Mutating a nanobody against a Capnocytophaga lipocalin-like protein

Our target is a lipocalin-like domain-containing protein from Capnocytophaga. The site lies mostly on its beta strands and neighbouring loops, and it mixes hydrophobic, polar and charged side chains.

Here is the target: MRKLVGLAAVLALMGACSKKNASLEGNWKIGTITVNGKTQPLDDCTQKTYLSFGKDSITYHSFVAFDNCKENISSLAYVATSDSIKVTNELKRIERSHYQIKGDTLTITDEAEIRGQKLVSKVKLIRMTSDK

And here is our starting nanobody: EVQLVESGGGLVQPGGSLRLSCAASGFTLGNADNGWFRQAPGQEREFVALILPSVDLEDYSDSARGRFTISRDNAKNTVYLQMNSLKPEDTGVYFCAAIDPFGYYLGNGEYYWGQGTQVTVSS

Modelled complex:
Amino acid sequence: MRKLVGLAAVLALMGACSKKNASLEGNWKIGTITVNGKTQPLDDCTQKTYLSFGKDSITYHSFVAFDNCKENISSLAYVATSDSIKVTNELKRIERSHYQIKGDTLTITDEAEIRGQKLVSKVKLIRMTSDK
Amino acid sequence: EVQLVESGGGLVQPGGSLRLSCAASGFTLGNADNGWFRQAPGQEREFVALILPSVDLEDYSDSARGRFTISRDNAKNTVYLQMNSLKPEDTGVYFCAAIDPFGYYLGNGEYYWGQGTQVTVSS
Repeated sequence: MRKLVGLAAVLALMGACSKKNASLEGNWKIGTITVNGKTQPLDDCTQKTYLSFGKDSITYHSFVAFDNCKENISSLAYVATSDSIKVTNELKRIERSHYQIKGDTLTITDEAEIRGQKLVSKVKLIRMTSDK
Repeated sequence: EVQLVESGGGLVQPGGSLRLSCAASGFTLGNADNGWFRQAPGQEREFVALILPSVDLEDYSDSARGRFTISRDNAKNTVYLQMNSLKPEDTGVYFCAAIDPFGYYLGNGEYYWGQGTQVTVSS
């Protein structure tokens, strides 16, 4: 039990059925993170982070500055619909995020409320093309 | 090596207070996000409190909100959990965590755990 997962966003679905999005699978390098529209500065270690979407799991290849930029690899199960990703984290909490793929860019959007303040995060990732 | 050591647990009566400490060594705590988690026997470890310095926010579980306060003293490289109005259901082992500062937004973060400190709330 080692992972914290962000709060799930509630998505309005316009009659869409659950289906696998063939373009989710593959490797995605972190590009930018915005919080309430403000771009977060990423250190050199975090910029190496990438996510590998398989059929049933997301594998996180994380690089953390306070751990001497050491690669840490972990995986969580996921289920996707046409516009959302549902993850069951290590704490058995179910998280749901909105996602959108446009070209080689994956955008994952979450909303949370902390102390009455709405926190909207958007993570943009770029598809890795050379060897996945 | 990253190391976290919790202290300050103990036996306390319902309605009492405890202050937990989590001392970090092998890294500077201010470069991480921090959390407190607890685990009762036979149950999963559950979220209690989170501090996100990058956005200057704290978050709490529903059961902790209003009673517990997470804080950090960077000069002492230590995270605290002030627990007030303790109830028997707060009984468990409390774990401190150092967390990847961007893991919250990525939907997964690496946790670095301490060994835990026992809190028992009993009359």

Both chains are numbered sequentially, with no antibody scheme. Every structure and binding effect we discuss comes from computation, not experiment.

1. We begin in the binder's CDR3 with Y104->H and Y111->V. Y104 only grazes the target, around L4, I114 and L119, while Y111 rests on target L4. The predicted binding verdict: worsened. The mutant has no reliable pose, so we cannot inspect its contacts. Aromatic bulk may matter at either position.

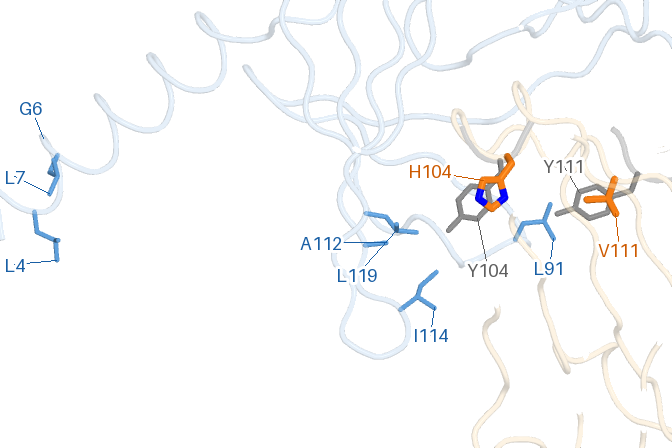
Binder Y104->H and Y111->V near target L4, I114 and L119, with old side chains gray, new ones orange and target residues blue. Each close-up shows one of several predicted models, with close polar atoms joined by dashes; the description keeps to bonds found in a majority of the models.

2. Next is P101->F, at a CDR3 proline that brushes target F66. In this mutant, predicted target binding is diminished. No dependable pose emerges. Perhaps the proline shapes the loop, or a phenyl ring needs more room than there is.

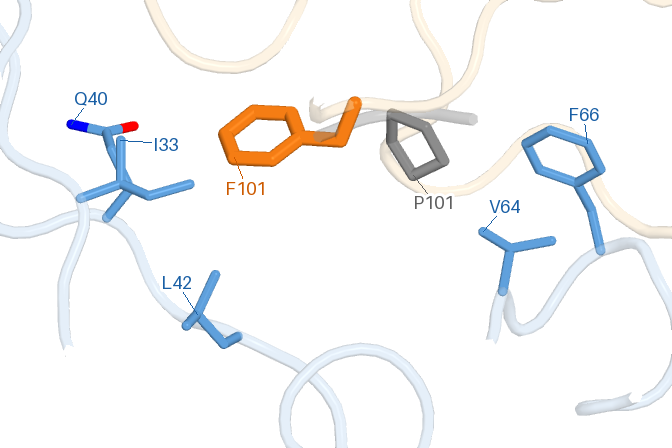
Binder P101->F with target L42, V64 and F66.

3. Now we pair N31->R in CDR1 with E58->Y in CDR2. N31 lightly touches target F66, and E58 skims target I114 and R115. What this does to modelled binding is reduce it. The binder's placement is uncertain, but losing an acid near target R115 is one possible cost.

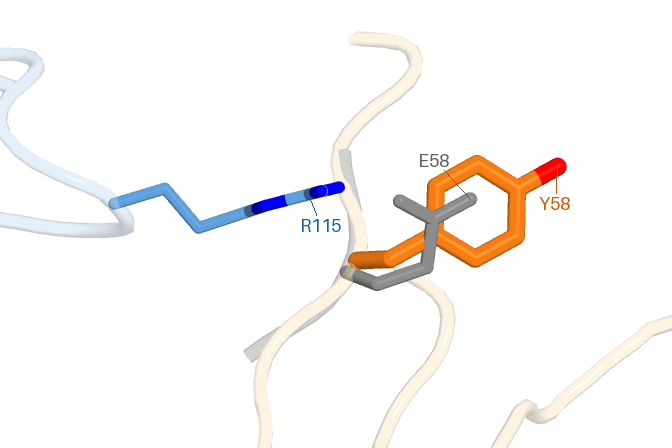
Binder E58->Y with target R115.

4. Take L57->F in CDR2 with L106->G in CDR3. L57 just reaches target I114, Q117 and L119, while L106 packs against target V123. The computed verdict: greatly worsened, with no trustworthy pose. Glycine presumably gives up hydrophobic packing and loosens the loop, although the larger ring at binder position 57 could also contribute.

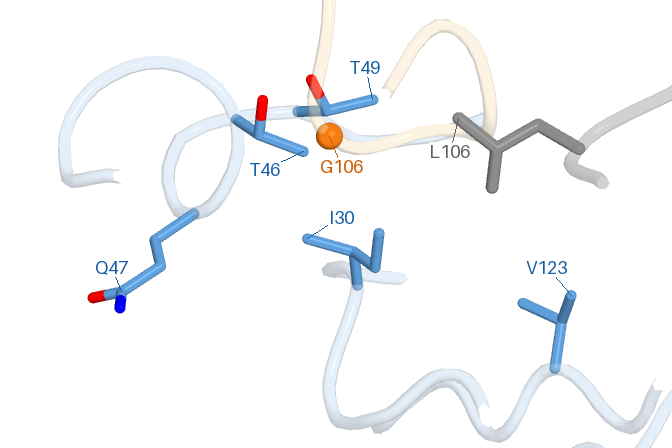
Binder L106->G, laid onto the earlier design's pose, with target I30, T49 and V123.

5. F102->S changes a CDR3 ring that sits against target I33, L42 and the helix residue T46. Here predicted binding is diminished. We have no firm pose, but a small, polar serine would probably leave this largely hydrophobic patch uncovered.

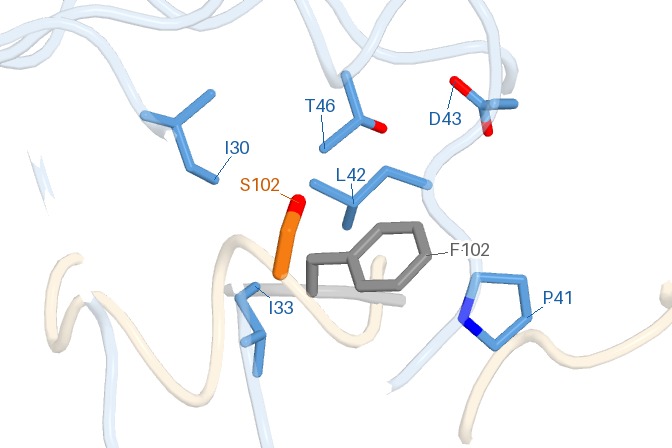
Binder F102->S with target I33, L42 and T46.

6. F102->R replaces the same ring, on target I33, L42 and T46, with a long, charged side chain. The effect on expected binding is to reduce it. Again the pose is unresolved. Together with serine, this suggests that the patch needs nonpolar surface, which length alone cannot supply.

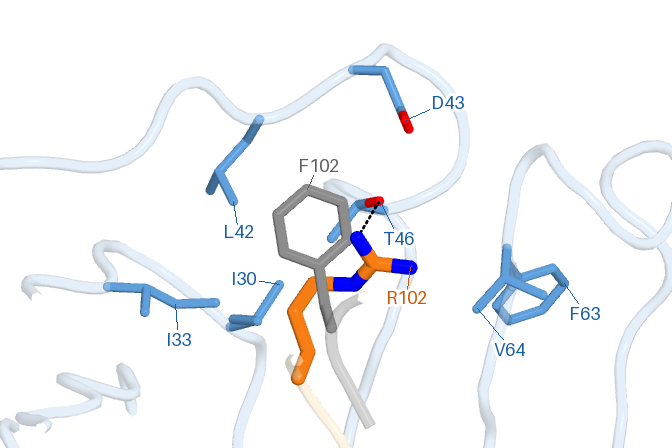
Binder F102->R with target I33, L42, D43 and T46.

7. Further along CDR3 comes N108->P. The asparagine lies against target Y60 and L76 and hydrogen-bonds to target S74. The predicted verdict: steady, so the start remains the running best. Proline keeps the packing and gives up the hydrogen bond, while binder Y112 gains one to target N72, which may compensate.

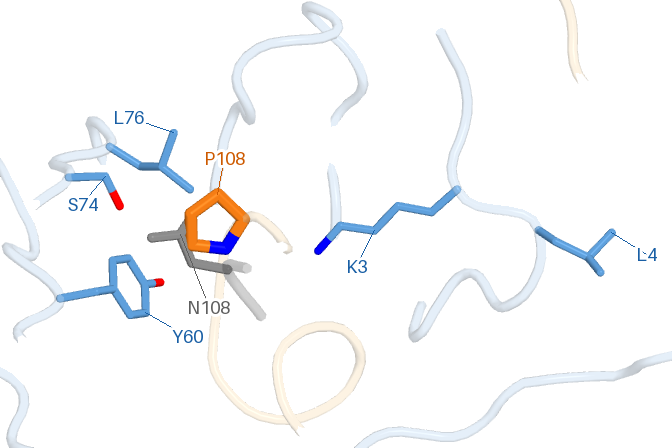
Binder N108->P with target Y60, S74 and L76.

8. Consider E110->S. This CDR3 glutamate forms a salt bridge with target K3, and both packs against and hydrogen-bonds to target N72. Predicted binding is greatly enhanced, and this mutant becomes the running best. Serine keeps both interactions with N72 and loses the salt bridge, so the contacts alone do not explain the gain. Possibly the glutamate costs more in crowding or lost hydration than its ion pair repays.

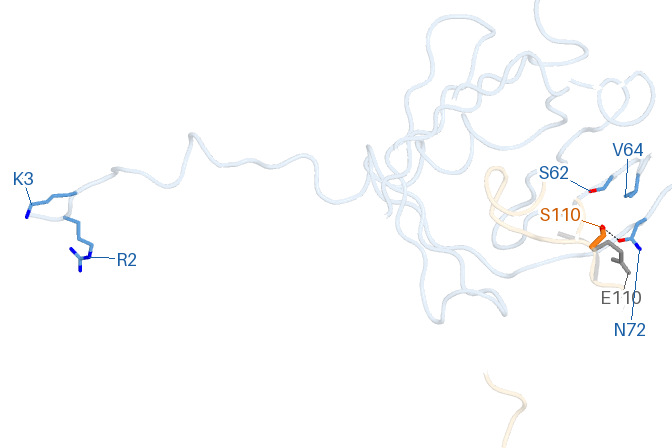
Binder E110->S with target K3 and N72.

9. On that background come I99->M and Y105->H, both in CDR3. I99 grazes target F66, while Y105 lies across the target's strand residues I33, V35 and S121. What the pair does to modelled binding is reduce it sharply. The pose shifts, M99 finds no lasting contact, and binder A98 leaves target F66. Histidine keeps I33 and hydrogen-bonds to S121, but loses V35. The smaller, more polar ring probably covers this surface less well, though we cannot separate the two mutations.

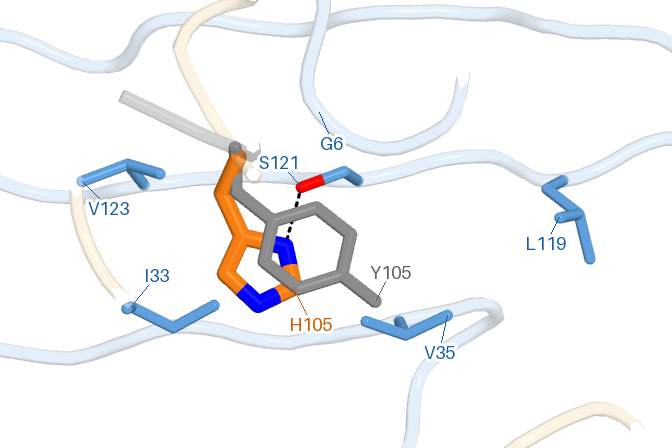
Binder Y105->H with target I33, V35 and S121.

10. A98->M enlarges a residue at the base of CDR3 that nestles against target F66. The computed verdict: much worsened. Methionine still touches F66, and binder F102 even adds target I30, T49 and L51. However, binder V2, D100 and P101 lose their packing on target D67, V64 and F66, respectively. The extra bulk seems to wedge these neighbours away.

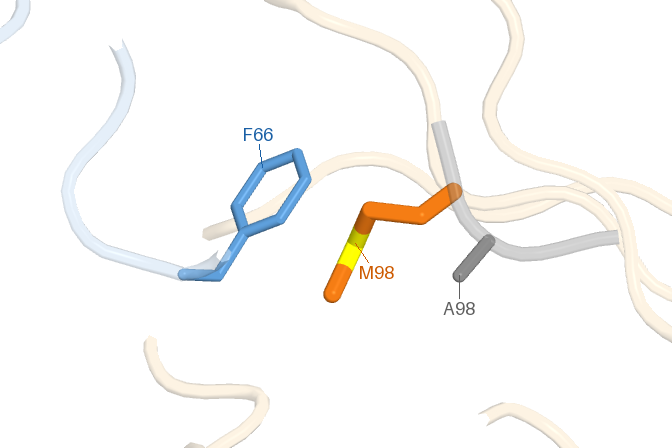
Binder A98->M with target F66.

11. Now we add two charges, N31->D in CDR1 and G107->K in CDR3. N31 skims target F66, and G107 hardly reaches target Y60, L76, V87 and E95. Predicted binding is enhanced, and both mutations carry forward. D31 remains peripheral, but K107 packs against target E95 and D110 and forms salt bridges with both. Binder L106 gains a backbone hydrogen bond to target Y60, while binder N108 loses target L76. Lysine meeting that acidic pair is the likeliest explanation, although it is not tested alone.

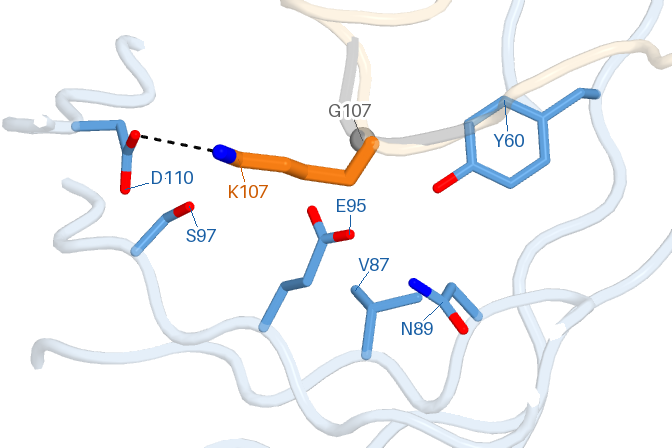
Binder G107->K with target Y60, E95 and D110.

12. Next we have F27->Y in CDR1 and L57->S in CDR2. F27 leans on target F66, and L57 now packs against target I114, Q117 and L119. What this does to computed binding is essentially nothing, so the running best stands. Tyrosine keeps the F66 contact, while serine merely brushes target I114 and R115. The leucine's packing appears dispensable, unless the two mutations offset each other.

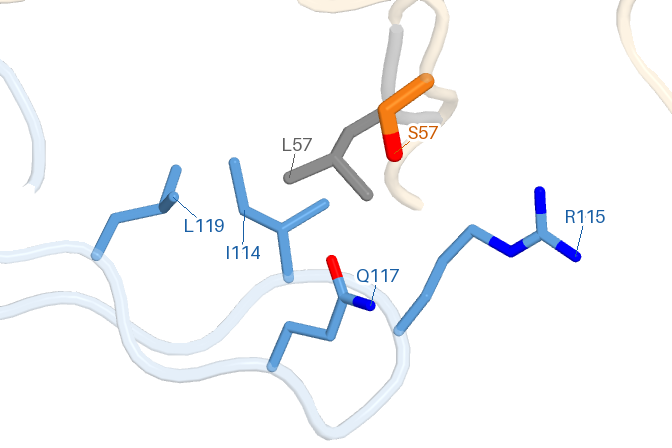
Binder L57->S with target I114, R115, Q117 and L119.

13. D59->I puts a hydrophobic side chain where a CDR2 aspartate rests on target I114. The predicted verdict: severely worsened. There is no reliable pose to tell us why. The aspartate may support the shape of CDR2, or its charge may suit nearby target R115. Touching an isoleucine does not necessarily make a position hydrophobic.

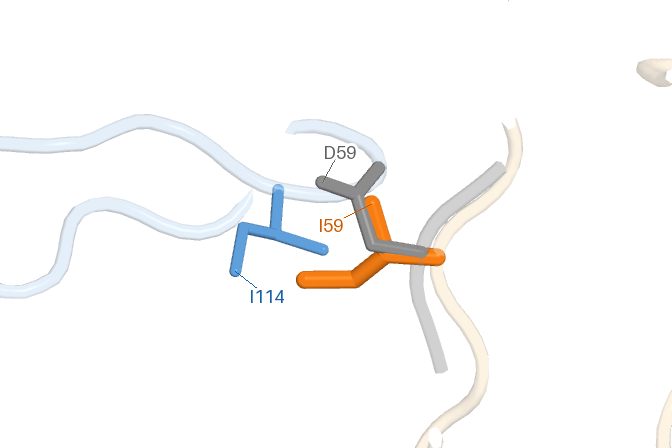
Binder D59->I, laid onto the earlier design's pose, with target I114.

14. G103->D and G109->R replace two CDR3 glycines, neither in consistent contact with the target. Modelled binding is enhanced, and this is our new running best. D103 hydrogen-bonds to target S62, while R109 packs against target N89 and forms a salt bridge with target E95. Binder S110 gains a hydrogen bond to target S74 and binder V55 picks up target V35, although some packing elsewhere is lost. Both new side chains plausibly help by reaching polar partners that glycine cannot.

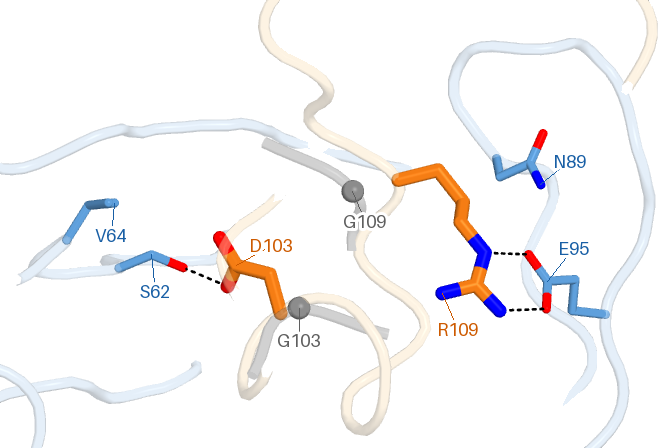
Binder G103->D and G109->R with target S62, N89 and E95.

15. Now take F102->L with N108->L. F102 covers target I33, L42 and T46, while N108 rests on target Y60 and hydrogen-bonds to target S62 and S74. The effect on predicted binding is to reduce it greatly. L102 trades target L42 for I30 and T49, and L108 touches target Y60 and L76 without those hydrogen bonds. Binder D103 also loses its bond to target S62, and binder K107 its salt bridge to target E95. Since proline is tolerated at position 108 in the starting design, the missing ring is a natural suspect, but the disrupted polar network may matter as much.

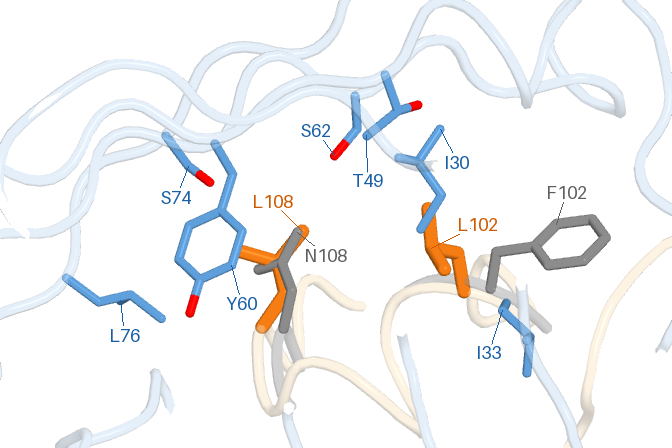
Binder F102->L and N108->L with target I33, T49, Y60, S62 and S74.

16. F27->V and R109->G shrink two side chains. F27 sits on target F66, and R109 engages target N89 and E95. The computed verdict: worsened. Valine still contacts F66, but glycine only grazes target S74 and E90, and binder S110 switches its hydrogen bond from target S74 to N72. This fits a useful role for the arginine's salt bridge, though losing the CDR1 ring could also count.

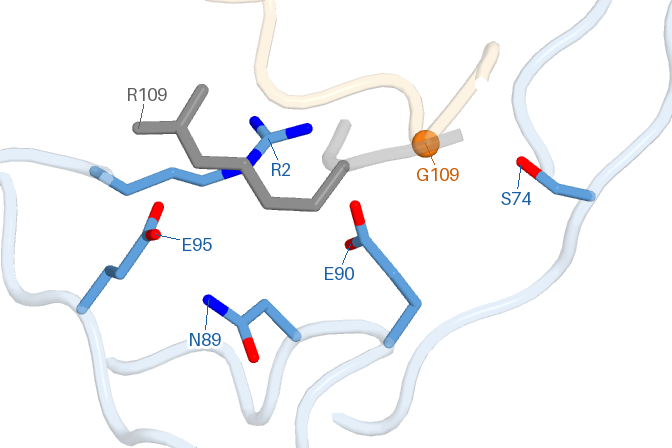
Binder R109->G with target S74, N89, E90 and E95.

The best design overall is mutant 14, which carries N31->D, G103->D, G107->K, G109->R and E110->S. It is predicted to bind far better than the start, and its interface is modelled with confidence.

Here is its sequence: EVQLVESGGGLVQPGGSLRLSCAASGFTLGDADNGWFRQAPGQEREFVALILPSVDLEDYSDSARGRFTISRDNAKNTVYLQMNSLKPEDTGVYFCAAIDPFDYYLKNRSYYWGQGTQVTVSS

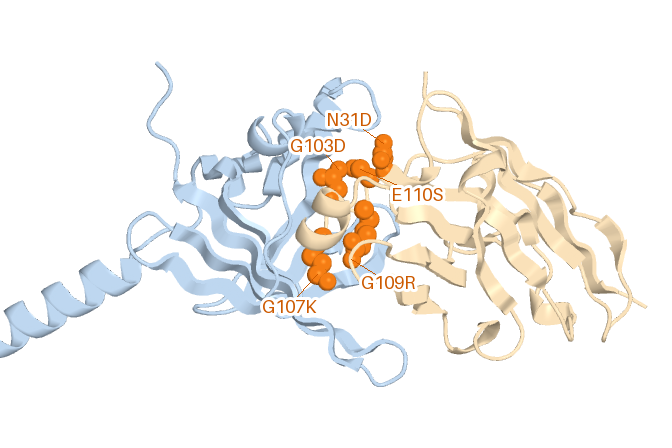
The whole final complex, with the target pale blue, the binder pale orange and the side chains that differ from the start as orange spheres.

So what does this target want from a binder? The predictions favor a CDR3 that offers two kinds of chemistry. One is hydrophobic: an aromatic F102 on target I33, L42 and T46 and, judging from paired mutations, Y105 on target I33 and V35 and L106 on target L51 and V123.

The other is polar. The predictions favor positive side chains at binder positions 107 and 109, facing the acidic patch of target E95 and D110, and hydrogen-bonding ones at 103, 108 and 110, around target S62 and S74. Serine in place of glutamate at binder position 110 is the only gain we can assign to a single mutation. Around this core, the favored design keeps a small A98 and an aromatic residue at position 27 near target F66, and the acids E58 and D59 beside target I114 and R115.

The predictions argue against serine or arginine at binder position 102, extra bulk at 98 or 101, and isoleucine at 59. With less certainty, they also argue against shrinking the binder's Y105, L106 or R109.